The starting design was an 85-residue minibinder whose three helices lay against a DUF302 domain-containing protein.

Target sequence: MHKFNFGCSVELLTNNIAQVTIEPGVEVTLEMLGEFDEYMSQIFNHDYALLVNKRHSYSYSFEAQLCMASQENLRATAVVFYDDNEAHLPPEFSQRRKVDELNIRLFSGINDGNKTAVNWLEEQLSTEKQLELT

Starting binder sequence: HLSREERRRRKREGHEGRVPYLEKILENLREYAKTGDKKPREEIRKLGRELVELFYKVGMEEYVEDLERWVKEEIKKAEEEYAKQ

This is the structural model for those sequences.
């Protein structure tokens, strides 16, 4: 497990999937994304995926929303929510980044969402690998 | 539904295009908050206009108002921060 000073924790679930947890009340900034992305590039020299565990309330600054999930070898991001009233992408993920067609999907953490999310991420990594080889 | 190579290209072009503008705007916002000097404020406005042009170029025109509002709000915050000193 790696812990950033700004309140982000990263745990490897597999050799190509990382789980991300952010402490309550954190506003993720562009500088923080830079630190996070630098660490990802150190531990992954291949395609990878993220499981973002949204147990806590945190936010992204405007500039962070424009730049998050932009690493070239990031194939898929699963966001696990624990509040059914928020079973949709926040506007900063879906509307402002629509032209980027980010591969992000929501999962409810209440009903085995973490397992379902990991399975989906593994499928995304396998499917992209198969298309690349052809 | 983009191919892997097209997704990589879009990430590279979008990220490399807007990140430098946002970083420079934030740097000038910090300087403006610290000093109150008009030069950083004018640079923020110039970079903001250039970033608006980039938004039109890359198909993000529907978010230009959000960007312009953000620039105005950040300038106001920097002025308020300077006034507290």
């Amino acid at each position: 497990m790696h812990k950033f000073n700004f309140g982000c924790s990263v745990e490897l679930l597999t050799n190509n999937i990382a789980q991300v947890t952010i402490e309550p009340g954190v506003e993720v900034t562009l500088e923080m994304l830079g630190e996070f992305d630098e660490y990802m590039s150190q531990i992954f020299n291949h395609d990878y995926a993220l499981l973002v565990n949204k147990r806590h309330s945190y936010s992204y600054s405007f500039e962070a929303q424009l730049c998050m999930a932009s690493q070239e070898n990031l194939r898929a991001t699963a966001v696990v929510f624990y509040d059914d009233n928020e079973a949709h992408l926040p506007p900063e993920f879906s509307q402002r980044r629509k032209v980027d067609e980010l591969n992000i999907r929501l999962f409810s953490g209440i009903n085995d969402g973490n397992k379902t999310a990991v399975n989906w991420l593994e499928e995304q990594l396998s499917t992209e690998k198969q298309l690349e080889l052809t | 539904h983009l191919s892997r190579e097209e997704r990589r290209r879009r990430k590279r072009e979008g990220h490399e295009g807007r990140v430098p503008y946002l970083e420079k705007i934030l740097e000038n916002l910090r300087e403006y908050a610290k000093t109150g000097d008009k030069k950083p404020r004018e640079e923020i406005r110039k970079l903001g206009r250039e970033l608006v042009e980039l938004f039109y170029k890359v198909g993000m025109e529907e978010y230009v108002e959000d960007l312009e509002r953000w620039v105005k709000e950040e300038i106001k915050k920097a002025e308020e921060e300077y006034a507290k000193q």

Helix 1 supplied most of the contacts. Its R4, R7, R8, R10, R12 and R18 formed salt bridges across the target's acidic D47, E72, D100, E101, E128 and E132, while its K11 hydrogen-bonded to the backbone of a target loop. Farther along, binder V19, L22 and L26 rested on target L30, E63, L66 and C67. Helix 2 added F55 against target L66, and helix 3 set L67 and W70 on target F62 and paired D66 with target R96.

All structures and effects on binding described here were computed, and none was measured in a laboratory. Each candidate was made from the best design so far, called the parent, and compared with it.

The G14→A variant was predicted to bind the target better, and became the parent. Neither residue held a steady target contact, although binder R4 gained contacts with target E128, and binder K11 with target E72. Alanine favors a helix more than glycine does, so it may have steadied helix 1.

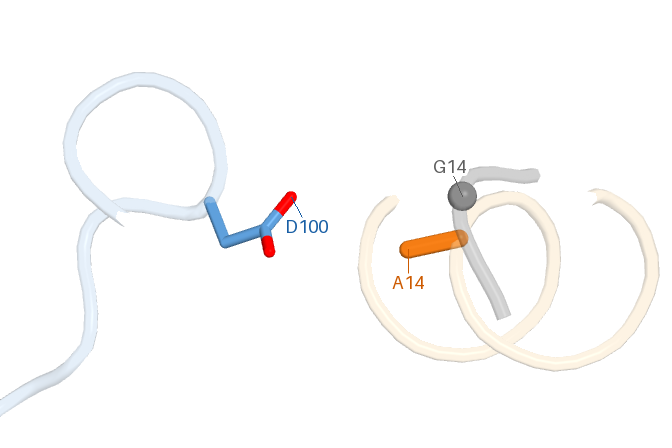
G14→A near target D100, with the old residue in gray, the new in orange and the target's in blue. Each close-up shows one of several predicted models, with close polar atoms joined by dashes; the text follows the consensus of the predictions, so the two can differ.

For R18→V, the modelled consequence for complex formation was a large loss. In helix 1, arginine had formed a salt bridge with target D100 and a hydrogen bond to the backbone of target L66, whereas valine only grazed target C67. The site appeared to need a long, charged hydrogen-bond donor, despite the nearby target R97.

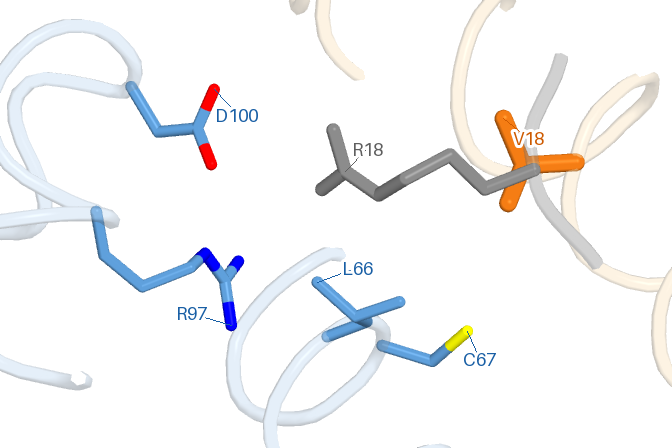
R18→V among target L66, C67, R97 and D100.

With K72→E in place, predicted binding rose, and the substitution was carried forward. This helix 3 position had no steady contact with the target before or after. Elsewhere, binder R7 replaced R10 as the partner of target E101, and binder K11 gained a hydrogen bond to the backbone of target D100. The benefit was presumably indirect.

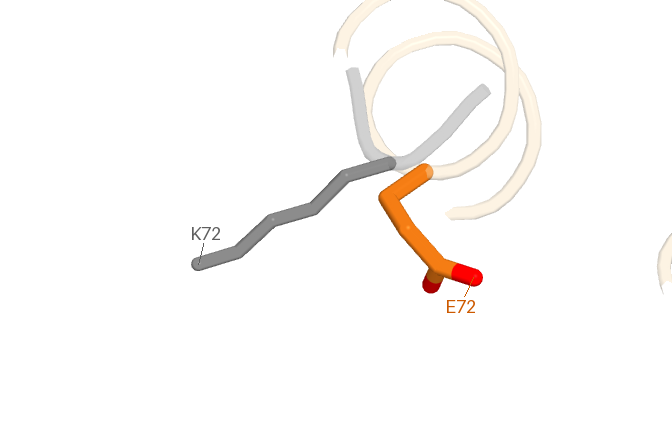
K72→E, with no target residue close enough to show.

P40→Y on the binder left computed binding about level with the parent's, and was not kept. Neither proline nor tyrosine engaged the target from this helix 2 position.

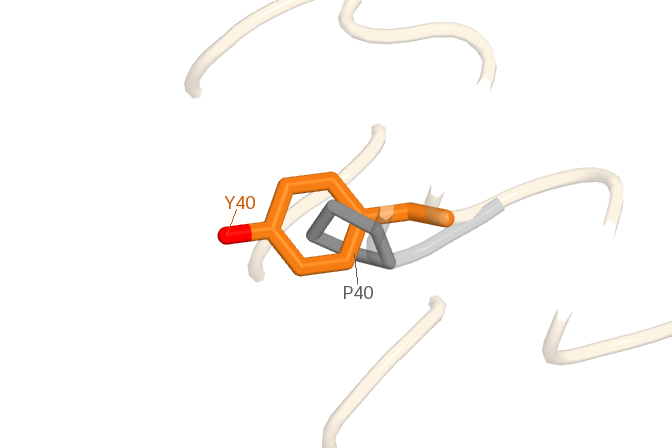
P40→Y, with no target residue nearby.

Given R8→N and R12→K together, the binder was expected to bind worse. In helix 1, R8 had formed salt bridges with target D47, E128 and E132, but asparagine merely brushed target R75. Lysine at 12 still lay against target E72 without the former salt bridge. Lost charge pairing was a plausible cause, though the cost could not be divided between the substitutions.

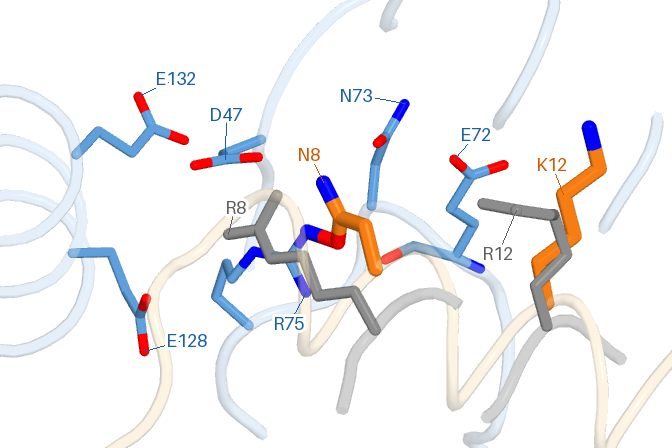
R8→N and R12→K with target D47, E72, R75, E128 and E132.

The R10→W variant bound far worse in the prediction. In the parent, this helix 1 arginine only skimmed target V99, and tryptophan found no steady contact. Binder R7 and R4 lost their salt bridges to target E101 and E128, respectively. The bulky ring may have disturbed its neighbors, but the position's own contacts did not explain so large a drop.

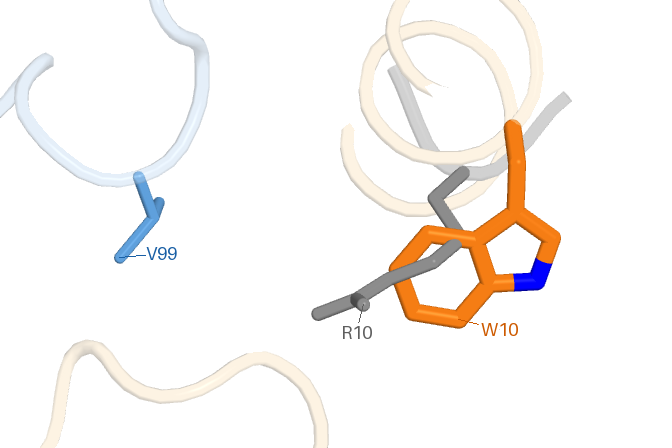
R10→W beside target V99.

Combining R7→L with V19→T, both in helix 1, brought a predicted loss in complex formation. Leucine lay against target R75 instead of pairing with target E101, which binder R10 took up. Threonine kept valine's contact with target C67 but brought a hydroxyl to a nonpolar spot. Either change could have been responsible.

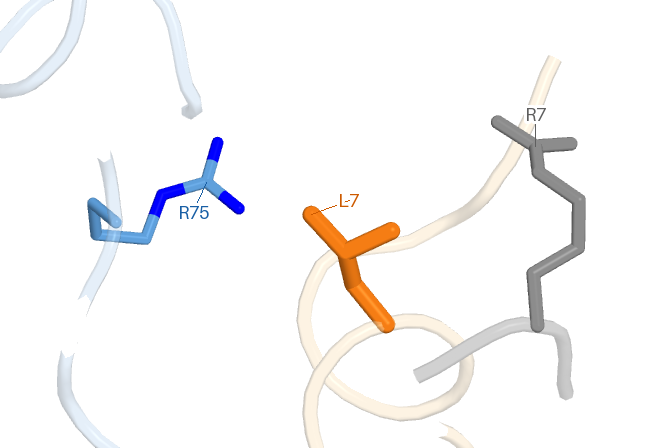
R7→L near target R75, with the parent superimposed on the candidate.

With R8→I alone in place, modelled binding fell. Isoleucine made no steady contact, and the position's salt bridges to target D47, E128 and E132 disappeared. This isolated a cost of replacing R8 and, in keeping with the asparagine candidate, suggested that the acidic cluster favored a long, positive side chain.

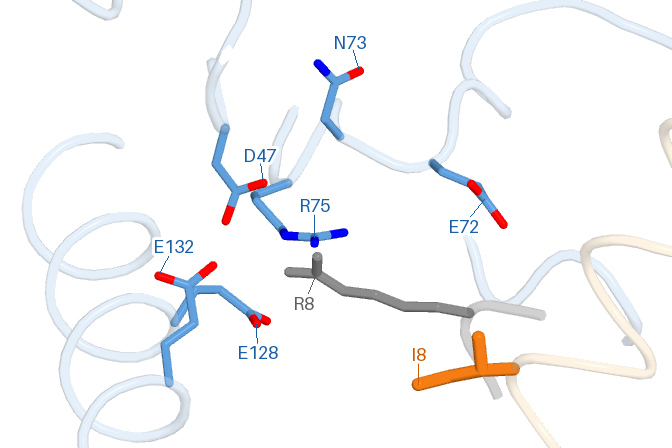
R8→I with target D47, R75, E128 and E132.

R12→S and R18→H on the binder sent computed binding far below the parent's. Serine still touched target E72 but could not form a salt bridge. Histidine scarcely reached target L66 and C67, giving up both the backbone hydrogen bond and the pairing with target D100. The earlier valine result made position 18 a likely cause, without excluding position 12.

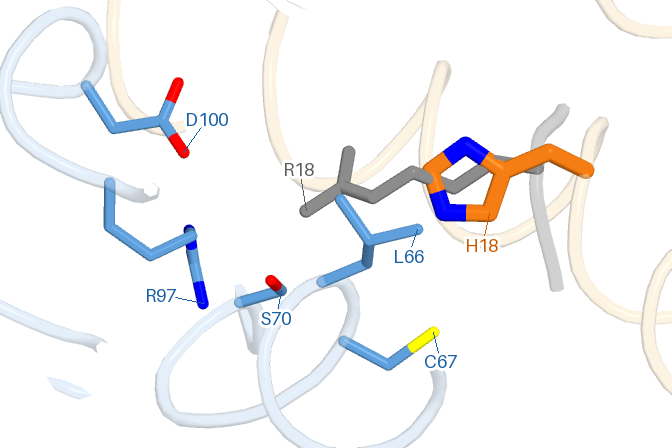
R18→H among target L66, C67, S70, R97 and D100.

Given L26→P, the binder was expected to bind far worse. Leucine had nestled against target L30 and E63, while proline made only glancing contact with E63. Proline also lacks the amide hydrogen that helical bonding requires, so it probably distorted helix 1 as well as removing nonpolar contact.

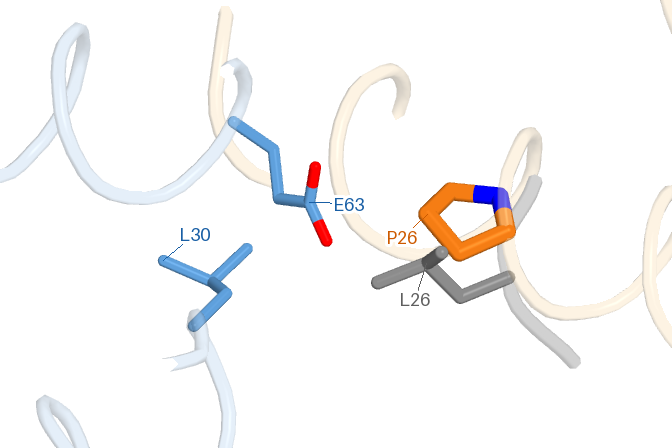
L26→P beside target L30 and E63.

The Y63→D variant was predicted to bind about as well as the parent, which was retained. From helix 3, tyrosine had lain across target L66, R96 and R97. Aspartate kept only R96 but formed a salt bridge with it, so charge pairing may have made up for the lost aromatic surface.

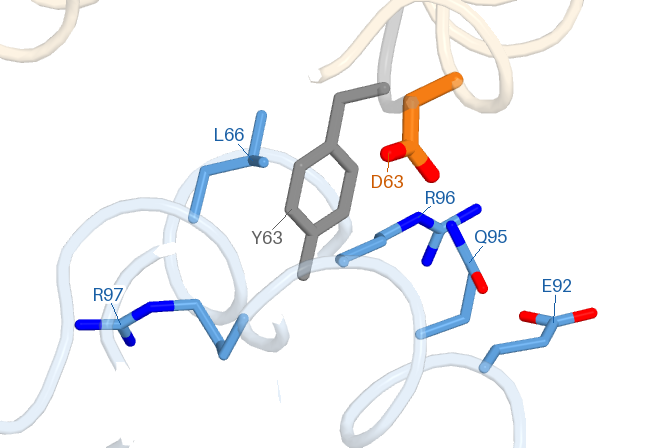
Y63→D with target L66, Q95, R96 and R97.

For K11→L with R12→G, the computed consequence was a large loss in complex formation. Lysine had hydrogen-bonded to the backbone of target Q71 and D100, whereas leucine only leaned on target S70, D100 and L102. Glycine gave up the salt bridge to target E72 and may also have loosened helix 1. Their separate shares remained unknown.

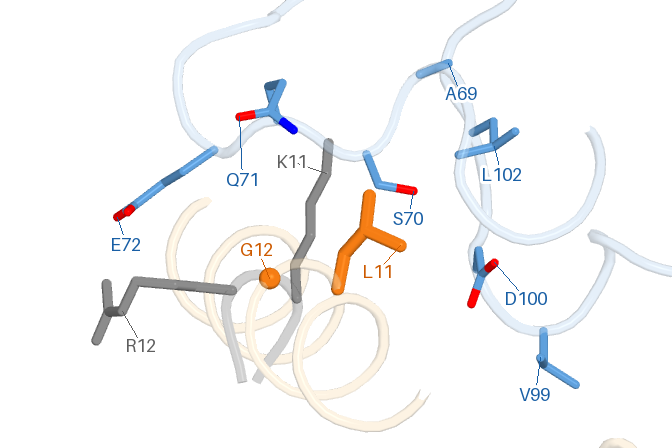
K11→L and R12→G with target S70, Q71, E72, D100 and L102.

With K11→S in place, predicted binding stayed about level, and the parent stood. Serine gave up lysine's hydrogen bonds but made its own to the backbone of target V99 and stayed against target D100. Positive charge therefore seemed dispensable here, at least when a small polar residue could still bond to the target backbone.

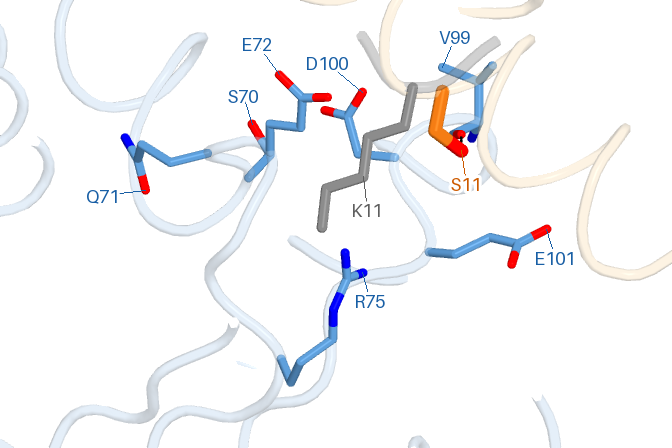
K11→S with target S70, Q71, E72, V99 and D100.

K11→E and E23→D on the binder brought modelled binding far down from the parent's. Glutamate at 11 gained a salt bridge to target R75 but lost the backbone hydrogen bonds, while position 23, also in helix 1, only grazed target L30 either way. A carboxylate, unable to donate hydrogen bonds, probably suited the surroundings of target E72 and D100 poorly, although neither substitution was tested alone.

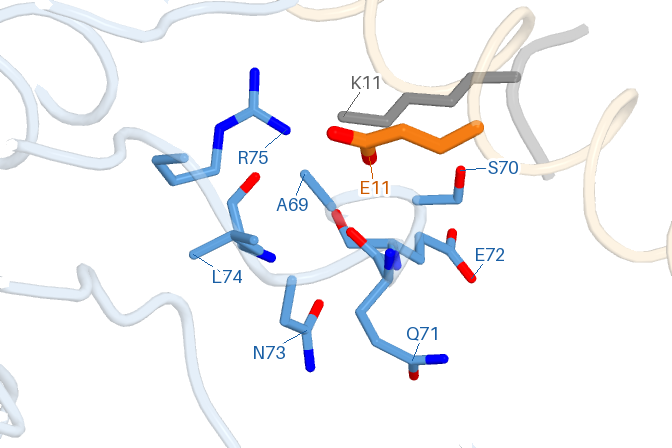
K11→E beside target S70, Q71, E72 and R75.

Given K57→R, the binder was expected to bind much as before, and the substitution was not adopted. The exchange preserved the charge at a helix 2 position where neither residue made steady contact with the target.

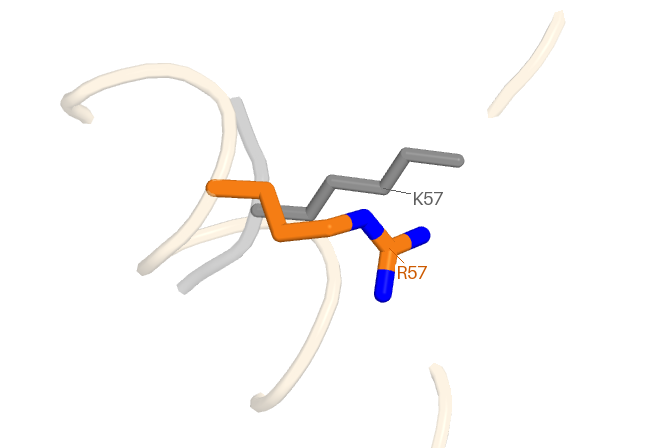
K57→R, with no target residue within range.

The variant carrying E23→R and V58→I was predicted to bind better, and became the parent. Arginine at 23 lightly touched target G34 as well as L30. Isoleucine in helix 2 skimmed target V99 as valine had, and binder M60 lost its contact with that residue. These marginal contacts did not explain the gain, and neither substitution could be credited alone.

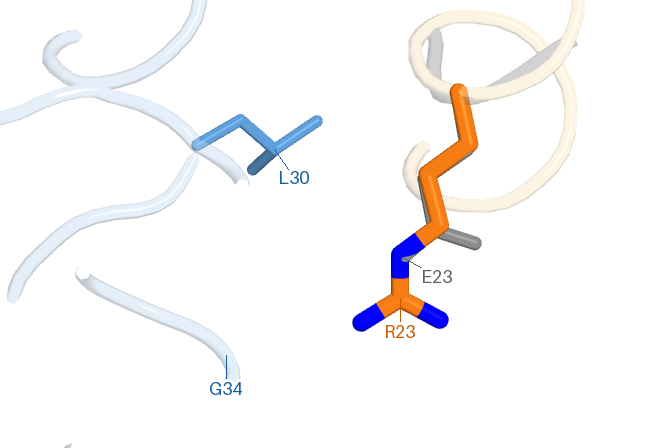
E23→R near target L30 and G34.

That candidate was the best overall, carrying G14→A, E23→R, V58→I and K72→E. It was predicted to bind far better than the starting design, and its interface was modelled with confidence.

Final binder sequence: HLSREERRRRKREAHEGRVPYLRKILENLREYAKTGDKKPREEIRKLGRELVELFYKIGMEEYVEDLERWVEEEIKKAEEEYAKQ

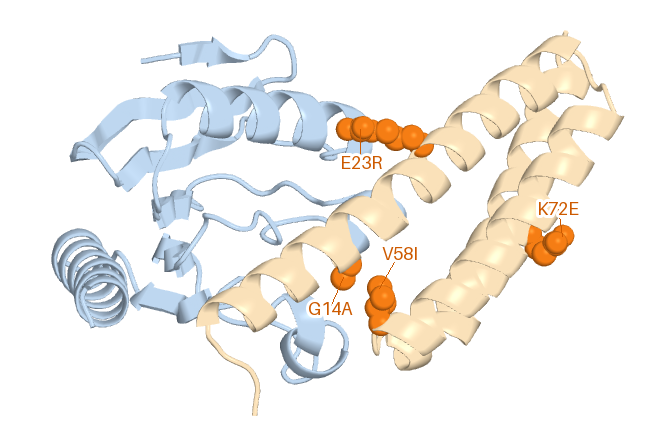
The final complex, with the target in pale blue, the binder in pale orange and the side chains changed from the start as orange spheres.

For this target, the predictions favored a binder that presented long, positive side chains from an intact first helix. The clearest cases were binder R18, reaching target D100 and the L66 backbone, and binder R8, facing target D47, E128 and E132. Binder R4, R7 and R12 extended the charge pairing, though none was tested alone. Beside them, binder V19, L22, L26, F55, L67 and W70 laid nonpolar surface over target L30, F62, E63, L66 and C67, and binder D66 paired with target R96. Binder position 11 accepted lysine or serine, both hydrogen-bond donors, and position 63 accepted tyrosine or aspartate.

The predictions disfavored shorter, uncharged replacements for binder R8 or R18, tryptophan at 10 and proline at 26. Leucine or glutamate at 11, leucine at 7, threonine at 19, aspartate at 23 and replacements of R12 also fared poorly, but were seen only in pairs. The predicted gains came from keeping the main contact residues and changing positions at the edge of the interface or beyond it, including a helix-favoring alanine at 14 that finally rested against target V99.